Mutating a Minibinder Against a Family 4 Glycosyltransferase

The target is a glycosyltransferase family 4 protein from Sphingomonadaceae, and the binder is a 64-residue miniprotein with three helices.

Target sequence: MRVCILYDCLFPWTIGGAERWYRQVAQAHAAQGHDVTYLTLRQWERGAEPEIPGVTVIAVGPRMALYADGKRRILPPLVFGLGVLGHLILRGRRYGLVHGASFPFFSVLAAALVRPFARYRLAVDWHEVWTRDYWRRYLGPVGGAIGWWVQRLCAAAPQVPFAFSRLHAARAEALGTGPVTVLEGEYAGDAHPGAPAADPPFVLYAGRMIPEKRVPLLVEALALLMAQDSALSAVLLGRGPDLDAVREQVTALGLAERIALPGFVPAEEIERLQVGAAVIVQPSEREGYGMVVVEAAARGVPVVVIAGEDNAAAELVDPGENGFIAAGANPADLASAIGAALAGGPALRARTARWYAGNAQRLSFAASFERLIRTCAR

Starting design: MEEFDEEDERKLDEFVDFLKKEAKKGKKSKAFRAFLAIFISLGDLEDDPQREVFRRLMRKLKRR

A model of the two together, with the target as the first chain:
Amino acid sequence: MRVCILYDCLFPWTIGGAERWYRQVAQAHAAQGHDVTYLTLRQWERGAEPEIPGVTVIAVGPRMALYADGKRRILPPLVFGLGVLGHLILRGRRYGLVHGASFPFFSVLAAALVRPFARYRLAVDWHEVWTRDYWRRYLGPVGGAIGWWVQRLCAAAPQVPFAFSRLHAARAEALGTGPVTVLEGEYAGDAHPGAPAADPPFVLYAGRMIPEKRVPLLVEALALLMAQDSALSAVLLGRGPDLDAVREQVTALGLAERIALPGFVPAEEIERLQVGAAVIVQPSEREGYGMVVVEAAARGVPVVVIAGEDNAAAELVDPGENGFIAAGANPADLASAIGAALAGGPALRARTARWYAGNAQRLSFAASFERLIRTCAR
Amino acid sequence: MEEFDEEDERKLDEFVDFLKKEAKKGKKSKAFRAFLAIFISLGDLEDDPQREVFRRLMRKLKRR
């Protein structure tokens, strides 16, 4: 089968959940002997072209900064969409399957436009579906209205729709995609041996320091816990617009010796911290899947997330088995959930590892890839 | 796409013929053309070989 993957970024030049998903999908197709083309914006310096065995990578547009002032730029999605359009007009009849992400919309719209001419199957992954209100908050009344209607137009295109959560599947269906297949697994890593947590215990956050991750709220919750536990420490990994404010907050609370903010660290250090953490906290307002929950569970590490209408990561948490869900986005509720995870100790760590073992197949990339192929073949 | 060859030109001609045929089928083709118009109106922002595909497509669509 000849497959075209549409994604404006390429792992590892850009690191993120979707980048890893599309790289893994490309490599899984190649491992099955499929002819794979990956369309992207150029992510590398000229002369440093990627060489991925069994995958033909084509840059359909230049290297572009995707963000300005902490927000996604509008021009890169349009440039990528035009690049995809040009490619599929000329080469689309070669493909049996074209597979891409709903965001940044114009690439899927281009593929939908050419599909009646080229006759390939179009598979679309709905990683996150933004509400009308969120579009308005993100881009204002006019830009948000345009974004909302572009998202709806993308949903109306004839497609084979997928999502990684029941939350976003239901939202995509409400937009008019038709029945969405939920792909429950994106994890391609291994289970880790039952290494003990570090002693004394520490709380870990690892991710971008952007407002939706709510790291300042986590610091407040940690302050409540640390007032009651002199041995507790925390490590908050990552960069972003909130980092300076978080650093000032920690200092103002007198917690600089107990809450480390090392910025970006090497991958080996990230792994040691993830294995050694007593609990990993993902205090996000919004998530499309929640890979952190699966990654932590594979290491036997319980996760705390916060309940919310936009947070699909909560779907992966079985309270008391692999973590806890804070009832609300306030310091007391978050501290209570973190405290419960800490109190669970080695017994909870063992339950988390068993929970992962019992769910590993369902949560695997391989299971999702098999379901994706079967569904696209119908 | 580094260079535009005869096969590329032929494929563009085939696509234009397809669009003209779809335009004559009525209301299903109206959404398709509206969608294409959005992409066409945005295509002049790029200095890439893909922009050349867009320019050639526009010229062919304006022909009767």
């Amino acid at each position: 089968m000849r497959v075209c993957i549409l994604y404006d970024c390429l792992f590892p030049w850009t690191i993120g959940g979707a980048e890893r998903w599309y790289r893994q999908v490309a490599q899984a197709h190649a491992a099955q002997g499929h002819d794979v083309t990956y369309l992207t914006l150029r992510q590398w310096e000229r002369g440093a072209e990627p060489e991925i065995p069994g995958v033909t990578v084509i840059a359909v547009g230049p290297r572009m900064a995707l963000y300005a002032d902490g927000k996604r730029r509008i021009l890169p999605p349009l440039v990528f969409g035009l690049g995809v359009l040009g490619h599929l007009i000329l080469r689309g009849r070669r493909y049996g399957l074209v597979h891409g992400a709903s965001f940044p919309f114009f690439s899927v719209l281009a593929a939908a436009l050419v599909r009646p001419f080229a006759r390939y199957r179009l598979a679309v992954d709905w990683h996150e579906v933004w509400t009308r209100d969120y579009w308005r908050r993100y881009l204002g009344p006019v830009g948000g209205a345009i974004g909302w209607w572009v998202q709806r137009l993308c949903a109306a295109a004839p497609q084979v729709p997928f999502a990684f959560s029941r939350l976003h599947a239901a939202r995509a269906e409400a937009l008019g995609t038709g029945p969405v297949t939920v792909l429950e697994g994106e994890y391609a890593g291994d289970a880790h041996p039952g290494a003990p947590a570090a002693d004394p215990p520490f709380v870990l956050y690892a991710g971008r320091m952007i407002p939706e991750k709510r790291v300042p709220l986590l610091v407040e919750a940690l302050a409540l816990l640390m007032a009651q536990d002199s041995a507790l420490s925390a490590v908050l990994l990552g960069r972003g617009p909130d980092l300076d404010a978080v650093r000032e907050q920690v200092t103002a609370l007198g917690l600089a010796e107990r809450i480390a903010l090392p910025g970006f660290v090497p991958a080996e250090e990230i792994e040691r911290l993830q294995v050694g953490a007593a609990v990993i906290v993902q205090p996000s307002e919004r998530e499309g899947y929640g890979m952190v929950v699966v990654e932590a569970a594979a290491r036997g590490v319980p996760v705390v997330v916060i309940a919310g209408e936009d947070n699909a990561a909560a779907e992966l948490v079985d309270p008391g088995e692999n973590g806890f869900i804070a009832a609300g986005a306030n310091p007391a509720d978050l501290a209570s959930a973190i405290g419960a995870a800490l109190a669970g100790g080695p017994a909870l760590r063992a339950r988390t590892a068993r929970w992962y073992a019992g769910n590993a197949q369902r949560l695997s990339f391989a299971a999702s890839f098999e379901r994706l192929i079967r569904t696209c073949a119908r | 796409m580094e260079e535009f060859d005869e096969e590329d030109e032929r494929k563009l001609d085939e696509f234009v013929d397809f669009l003209k045929k779809e335009a004559k089928k009525g209301k299903k083709s109206k959404a398709f053309r509206a969608f294409l118009a959005i992409f066409i109106s945005l295509g002049d922002l790029e200095d890439d070989p893909q922009r050349e595909v867009f320019r050639r497509l526009m010229r062919k669509l304006k022909r009767r």

The binder lies across a largely hydrophobic, helical surface. From its first helix, F15 and F18 gather around target I89, P116 and F117, while D8 and E14 form salt bridges with target R91 and R93, respectively. From the second, F32 and F35 meet target L113, and F39 and L42 cover target L78, L82 and L85. The third sets Q50 against target V60 and G83, and V53 against target L90. Every structure and binding outcome here comes from computation, not experiment.

1. The binder mutation L57→E is predicted to be deleterious relative to the starting design. L57, in the third helix, only grazes target I89, and the mutant cannot be placed reliably on the target. So light a contact explains little, although a charge here may disturb the binder's own hydrophobic packing. The starting design remains the running best.

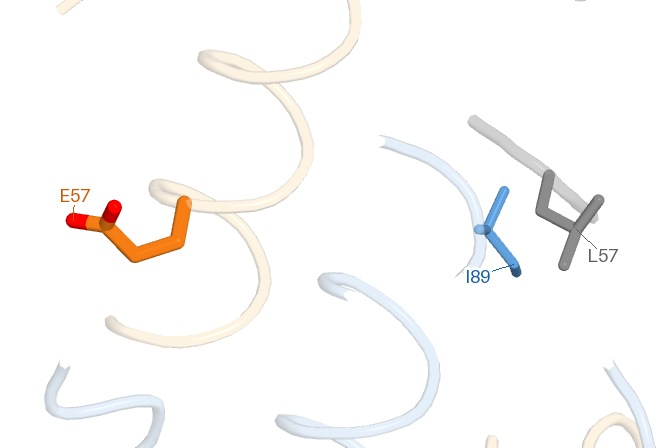
L57→E is shown beside target I89 on the earlier design's pose, with the old side chain gray, the new one orange and the target blue. Only one of the repeated predictions is pictured each time, with dashes for its possible hydrogen bonds; some don't hold up in repeat predictions, and the text doesn't count them.

2. K11→I is predicted to be beneficial. The binder's lysine rests on target L90 but holds its positive charge near target R93. Isoleucine keeps the L90 contact and also reaches target F117, though binder L12 slips off L90. Relief of charge repulsion and a better hydrophobic match probably both help. This mutant becomes the running best.

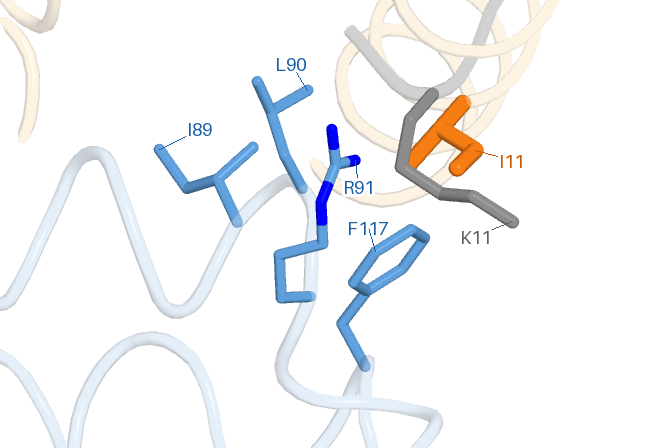
K11→I is shown with target I89, L90, R91 and F117.

3. Together, F32→Y, D47→Q and F54→V are predicted to be neutral. Binder position 32 touches target L113 with either ring, and position 47 has no lasting contact in either form. Shrinking F54 keeps target L82 but gives up L85 and G86. New contacts elsewhere, including binder R51 with target L82, may compensate. The mutations are not carried forward.

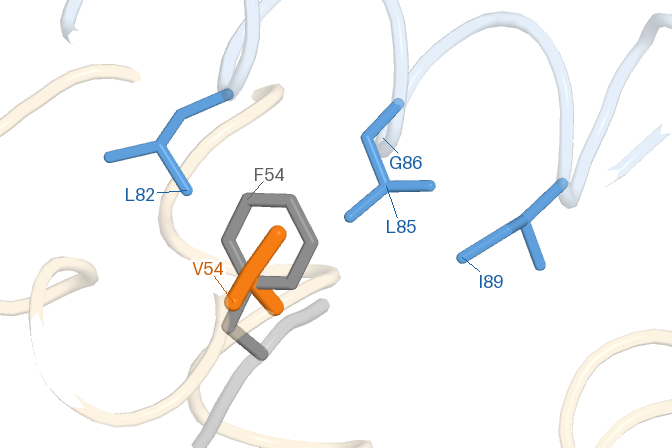
F54→V is shown with target L82, L85, G86 and I89.

4. The F18→V mutation is predicted to be deleterious. Phenylalanine spans target P116 and F117, whereas valine reaches only F117. Aromatic rings stack well against proline, and the loss of that pairing, perhaps with valine's weaker preference for helices, seems to outweigh a new contact between binder F15 and target V114. The running best keeps F18.

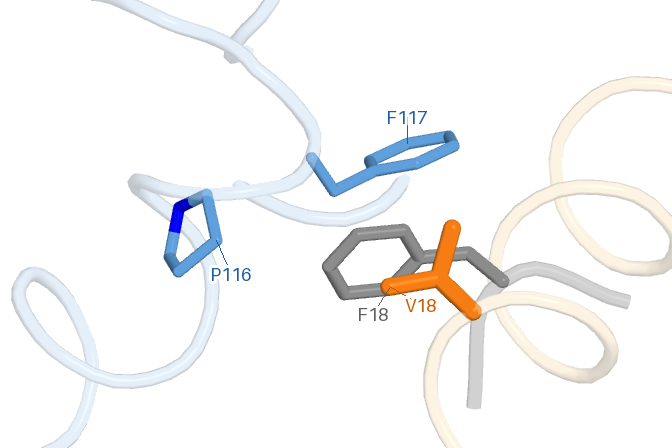
F18→V is shown with target P116 and F117.

5. Combining E14→D with F15→V is predicted to be strongly deleterious. In the running best, E14 pairs with target R93 and leans on F117, while F15 lies against target I89 and F117. The mutant has no dependable modelled position. The shorter side chains may fall short of these partners, but their effects cannot be separated. Both mutations are discarded.

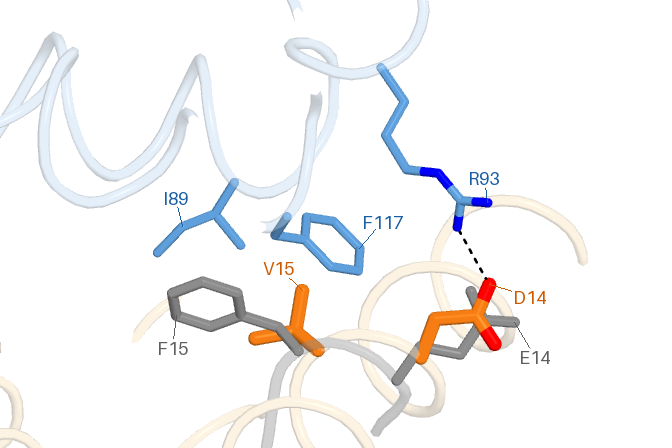
F15→V and E14→D are shown with target I89, R93 and F117.

6. As a set, L12→W, F15→Y and F39→Y are predicted to be strongly deleterious. Beforehand, binder L12 brushes target I89, F15 meets target I89 and F117, and F39 sits against target G81, L82 and F106. Where the mutant would sit is uncertain. Burying tyrosine hydroxyls among nonpolar groups could be costly, as could fitting in a bulky tryptophan. The running best stands.

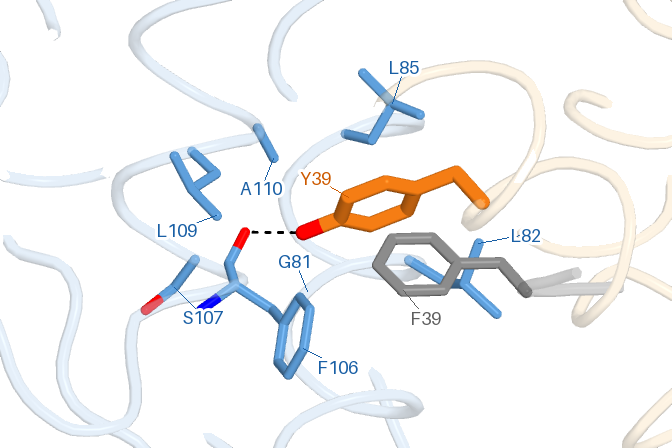
F39→Y is shown with nearby target residues, including G81, L82 and F106.

7. The combination of A23→S, K28→Y and E46→L is predicted to be strongly beneficial. None of the original residues holds a steady contact with the target. Now L46, in a binder loop, settles against target L82, Y28 skims target L113, and S23 stays out of the interface. Binder Q50 also trades target G86 for V60. Replacing charges at the rim of a hydrophobic patch is a plausible explanation, though no mutation is tested alone. All three enter the running best.

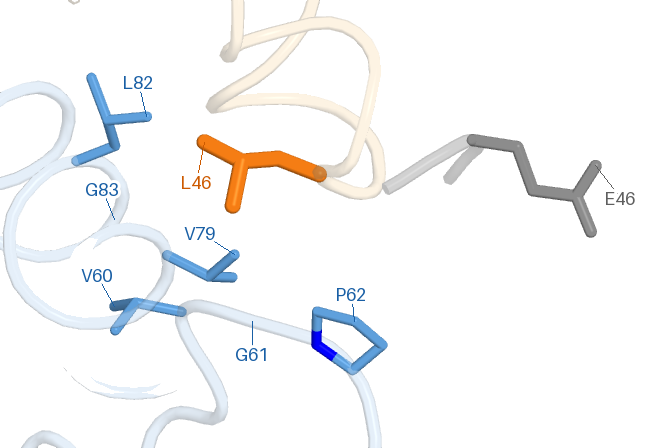
E46→L is shown near target V60, V79 and L82, with the old binder laid onto the new pose.

8. Pairing A31→I with I38→A is predicted to be beneficial. Neither binder position previously engages the target steadily, but I31 now reaches target L113 and A38 meets target L82. Along the same helix, Y28 gains a hydrogen bond to the L113 backbone and F35 adds target G81 and L85, while F39 leaves target L78 and L82. Redistributing bulk may let the helix seat more snugly. The double mutant is the new running best.

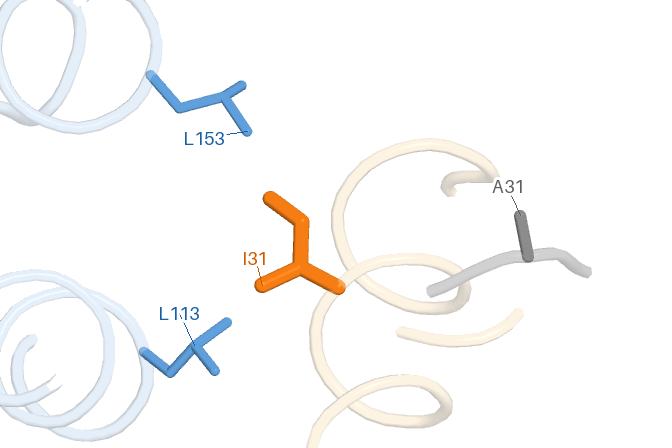
A31→I is shown with target L113 and L153, with the old binder laid onto the new pose.

9. F18→H and L45→S are jointly predicted to be deleterious. Histidine preserves the contacts with target P116 and F117, although its ring is more polar. Serine loses the leucine's hold on target L75 and V79, and binder Y28 loses its hydrogen bond. A loosened second helix could explain the result, but histidine may also contribute. Neither mutation is kept.

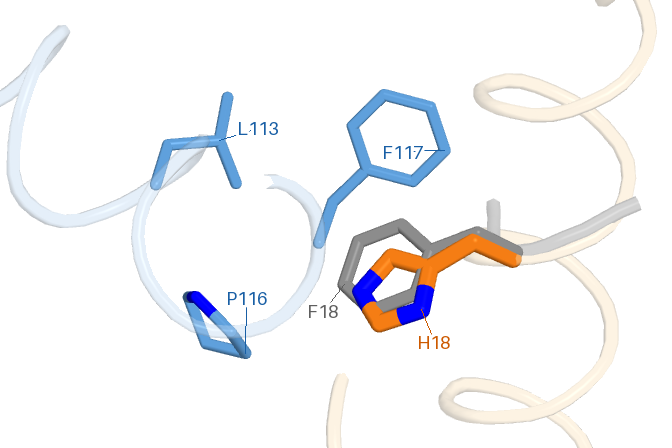
F18→H is shown with target L113, P116 and F117.

10. L45→F together with Q50→V is predicted to be strongly deleterious. At binder position 45, phenylalanine retains target V79 but loses L75. Q50 had lain against target V60, G83 and G86, whereas valine makes only glancing contact with L82, G83 and G86. Glycines leave the target helix's backbone exposed, and a longer side chain may be needed to reach it, though either mutation could be responsible. The running best is unchanged.

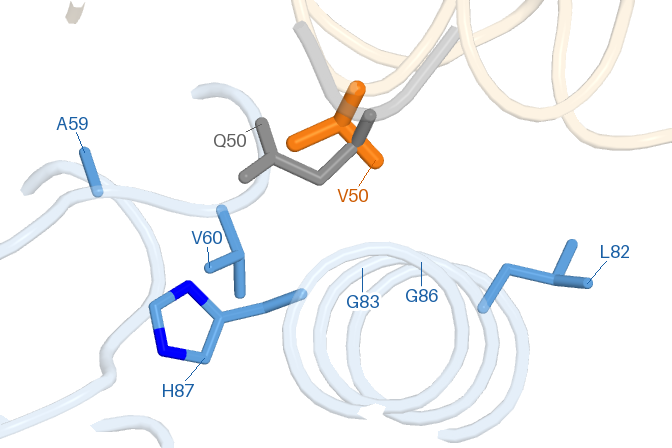
Q50→V is shown with nearby target residues, including V60, L82, G83 and G86.

11. Introduced together, Y28→F and A38→F are predicted to be neutral. Binder position 28 loses both its hydrogen bond and its packing with target L113, and position 38 leaves target L82. Meanwhile, binder F39 picks up target L78, G81 and L82. This alternative packing may offset the losses, which suggests the hydrogen bond is dispensable. The running best retains Y28 and A38.

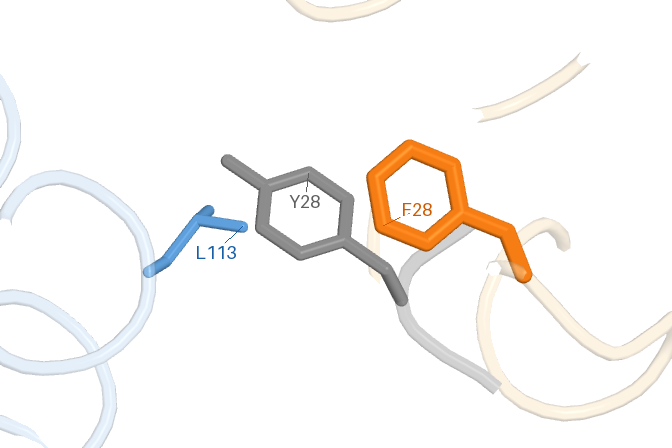
Y28→F is shown with target L113.

12. The pair F35→A and L46→I is predicted to be strongly deleterious. Binder F35 nestles among target G81, L82, L85, L109, A110 and L113, and alanine holds none of them. Position 46 switches from target L82 to V79, the binder shifts, and its Y28 and I31 come away from target L113. Losing the ring probably removes a central anchor, though the loop mutation may add to the cost. Both are dropped.

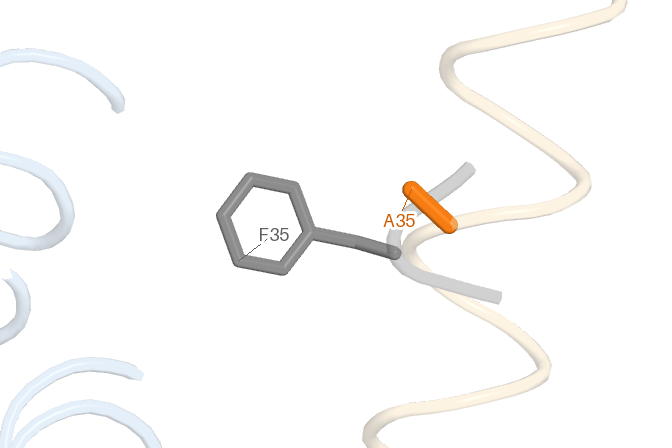
F35→A is shown with the old binder laid onto the new pose and no target residue near enough to draw.

13. On its own, F35→E is predicted to be deleterious. Glutamate makes no stable contact with the hydrophobic site that the ring occupied. Binder Y28 loses its hydrogen bond, and I31 and A38 lose target L113 and L82. Since neither alanine nor glutamate engages this site, it appears to need a large nonpolar side chain. The running best keeps F35.

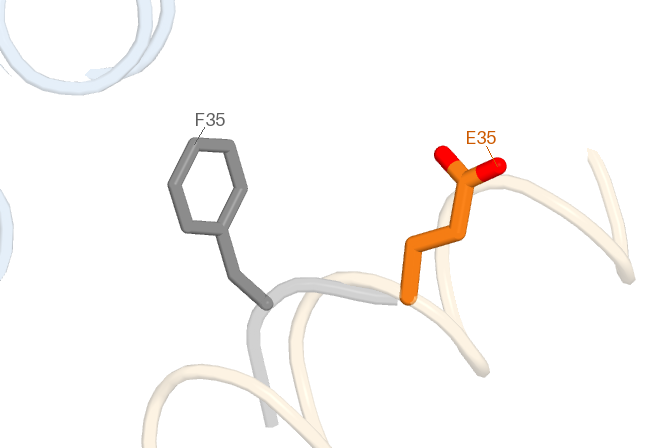
F35→E is shown with the old binder laid onto the new pose and no target residue within drawing range.

The best design overall is mutant 8, which carries K11→I, A23→S, K28→Y, A31→I, I38→A and E46→L. It is predicted to bind far better than the starting design, and its interface is modelled with confidence.

Final design: MEEFDEEDERILDEFVDFLKKESKKGKYSKIFRAFLAAFISLGDLLDDPQREVFRRLMRKLKRR

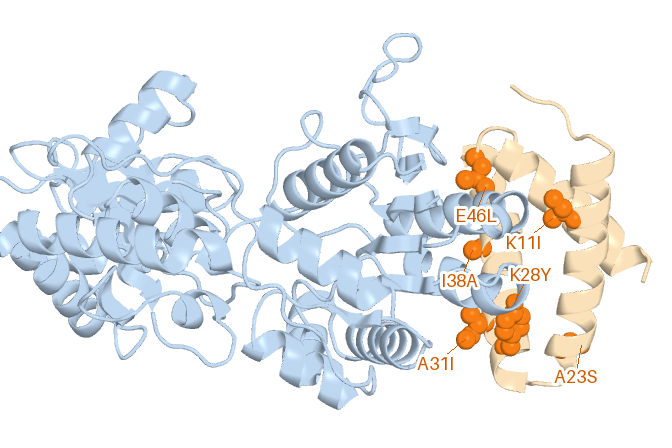
The final complex is shown with the target pale blue, the binder pale orange and the side chains that differ from the start as orange spheres.

Against this target, the predictions favor broad hydrophobic coverage with complementary charges at the edge. The clearest preferences are for phenylalanine at binder position 35, between target L82 and L113, and at position 18, over target P116 and F117. Position 11, near target R93, does better with isoleucine than with lysine. Combined mutations suggest, less directly, keeping F15, nonpolar I31, L45 and L46, and the long side chains of E14 and Q50. In the final model, acidic binder residues pair with target R46, R91 and R93. The predictions disfavor shrinking the aromatic anchors at binder positions 18 and 35 or placing glutamate at 35 or 57.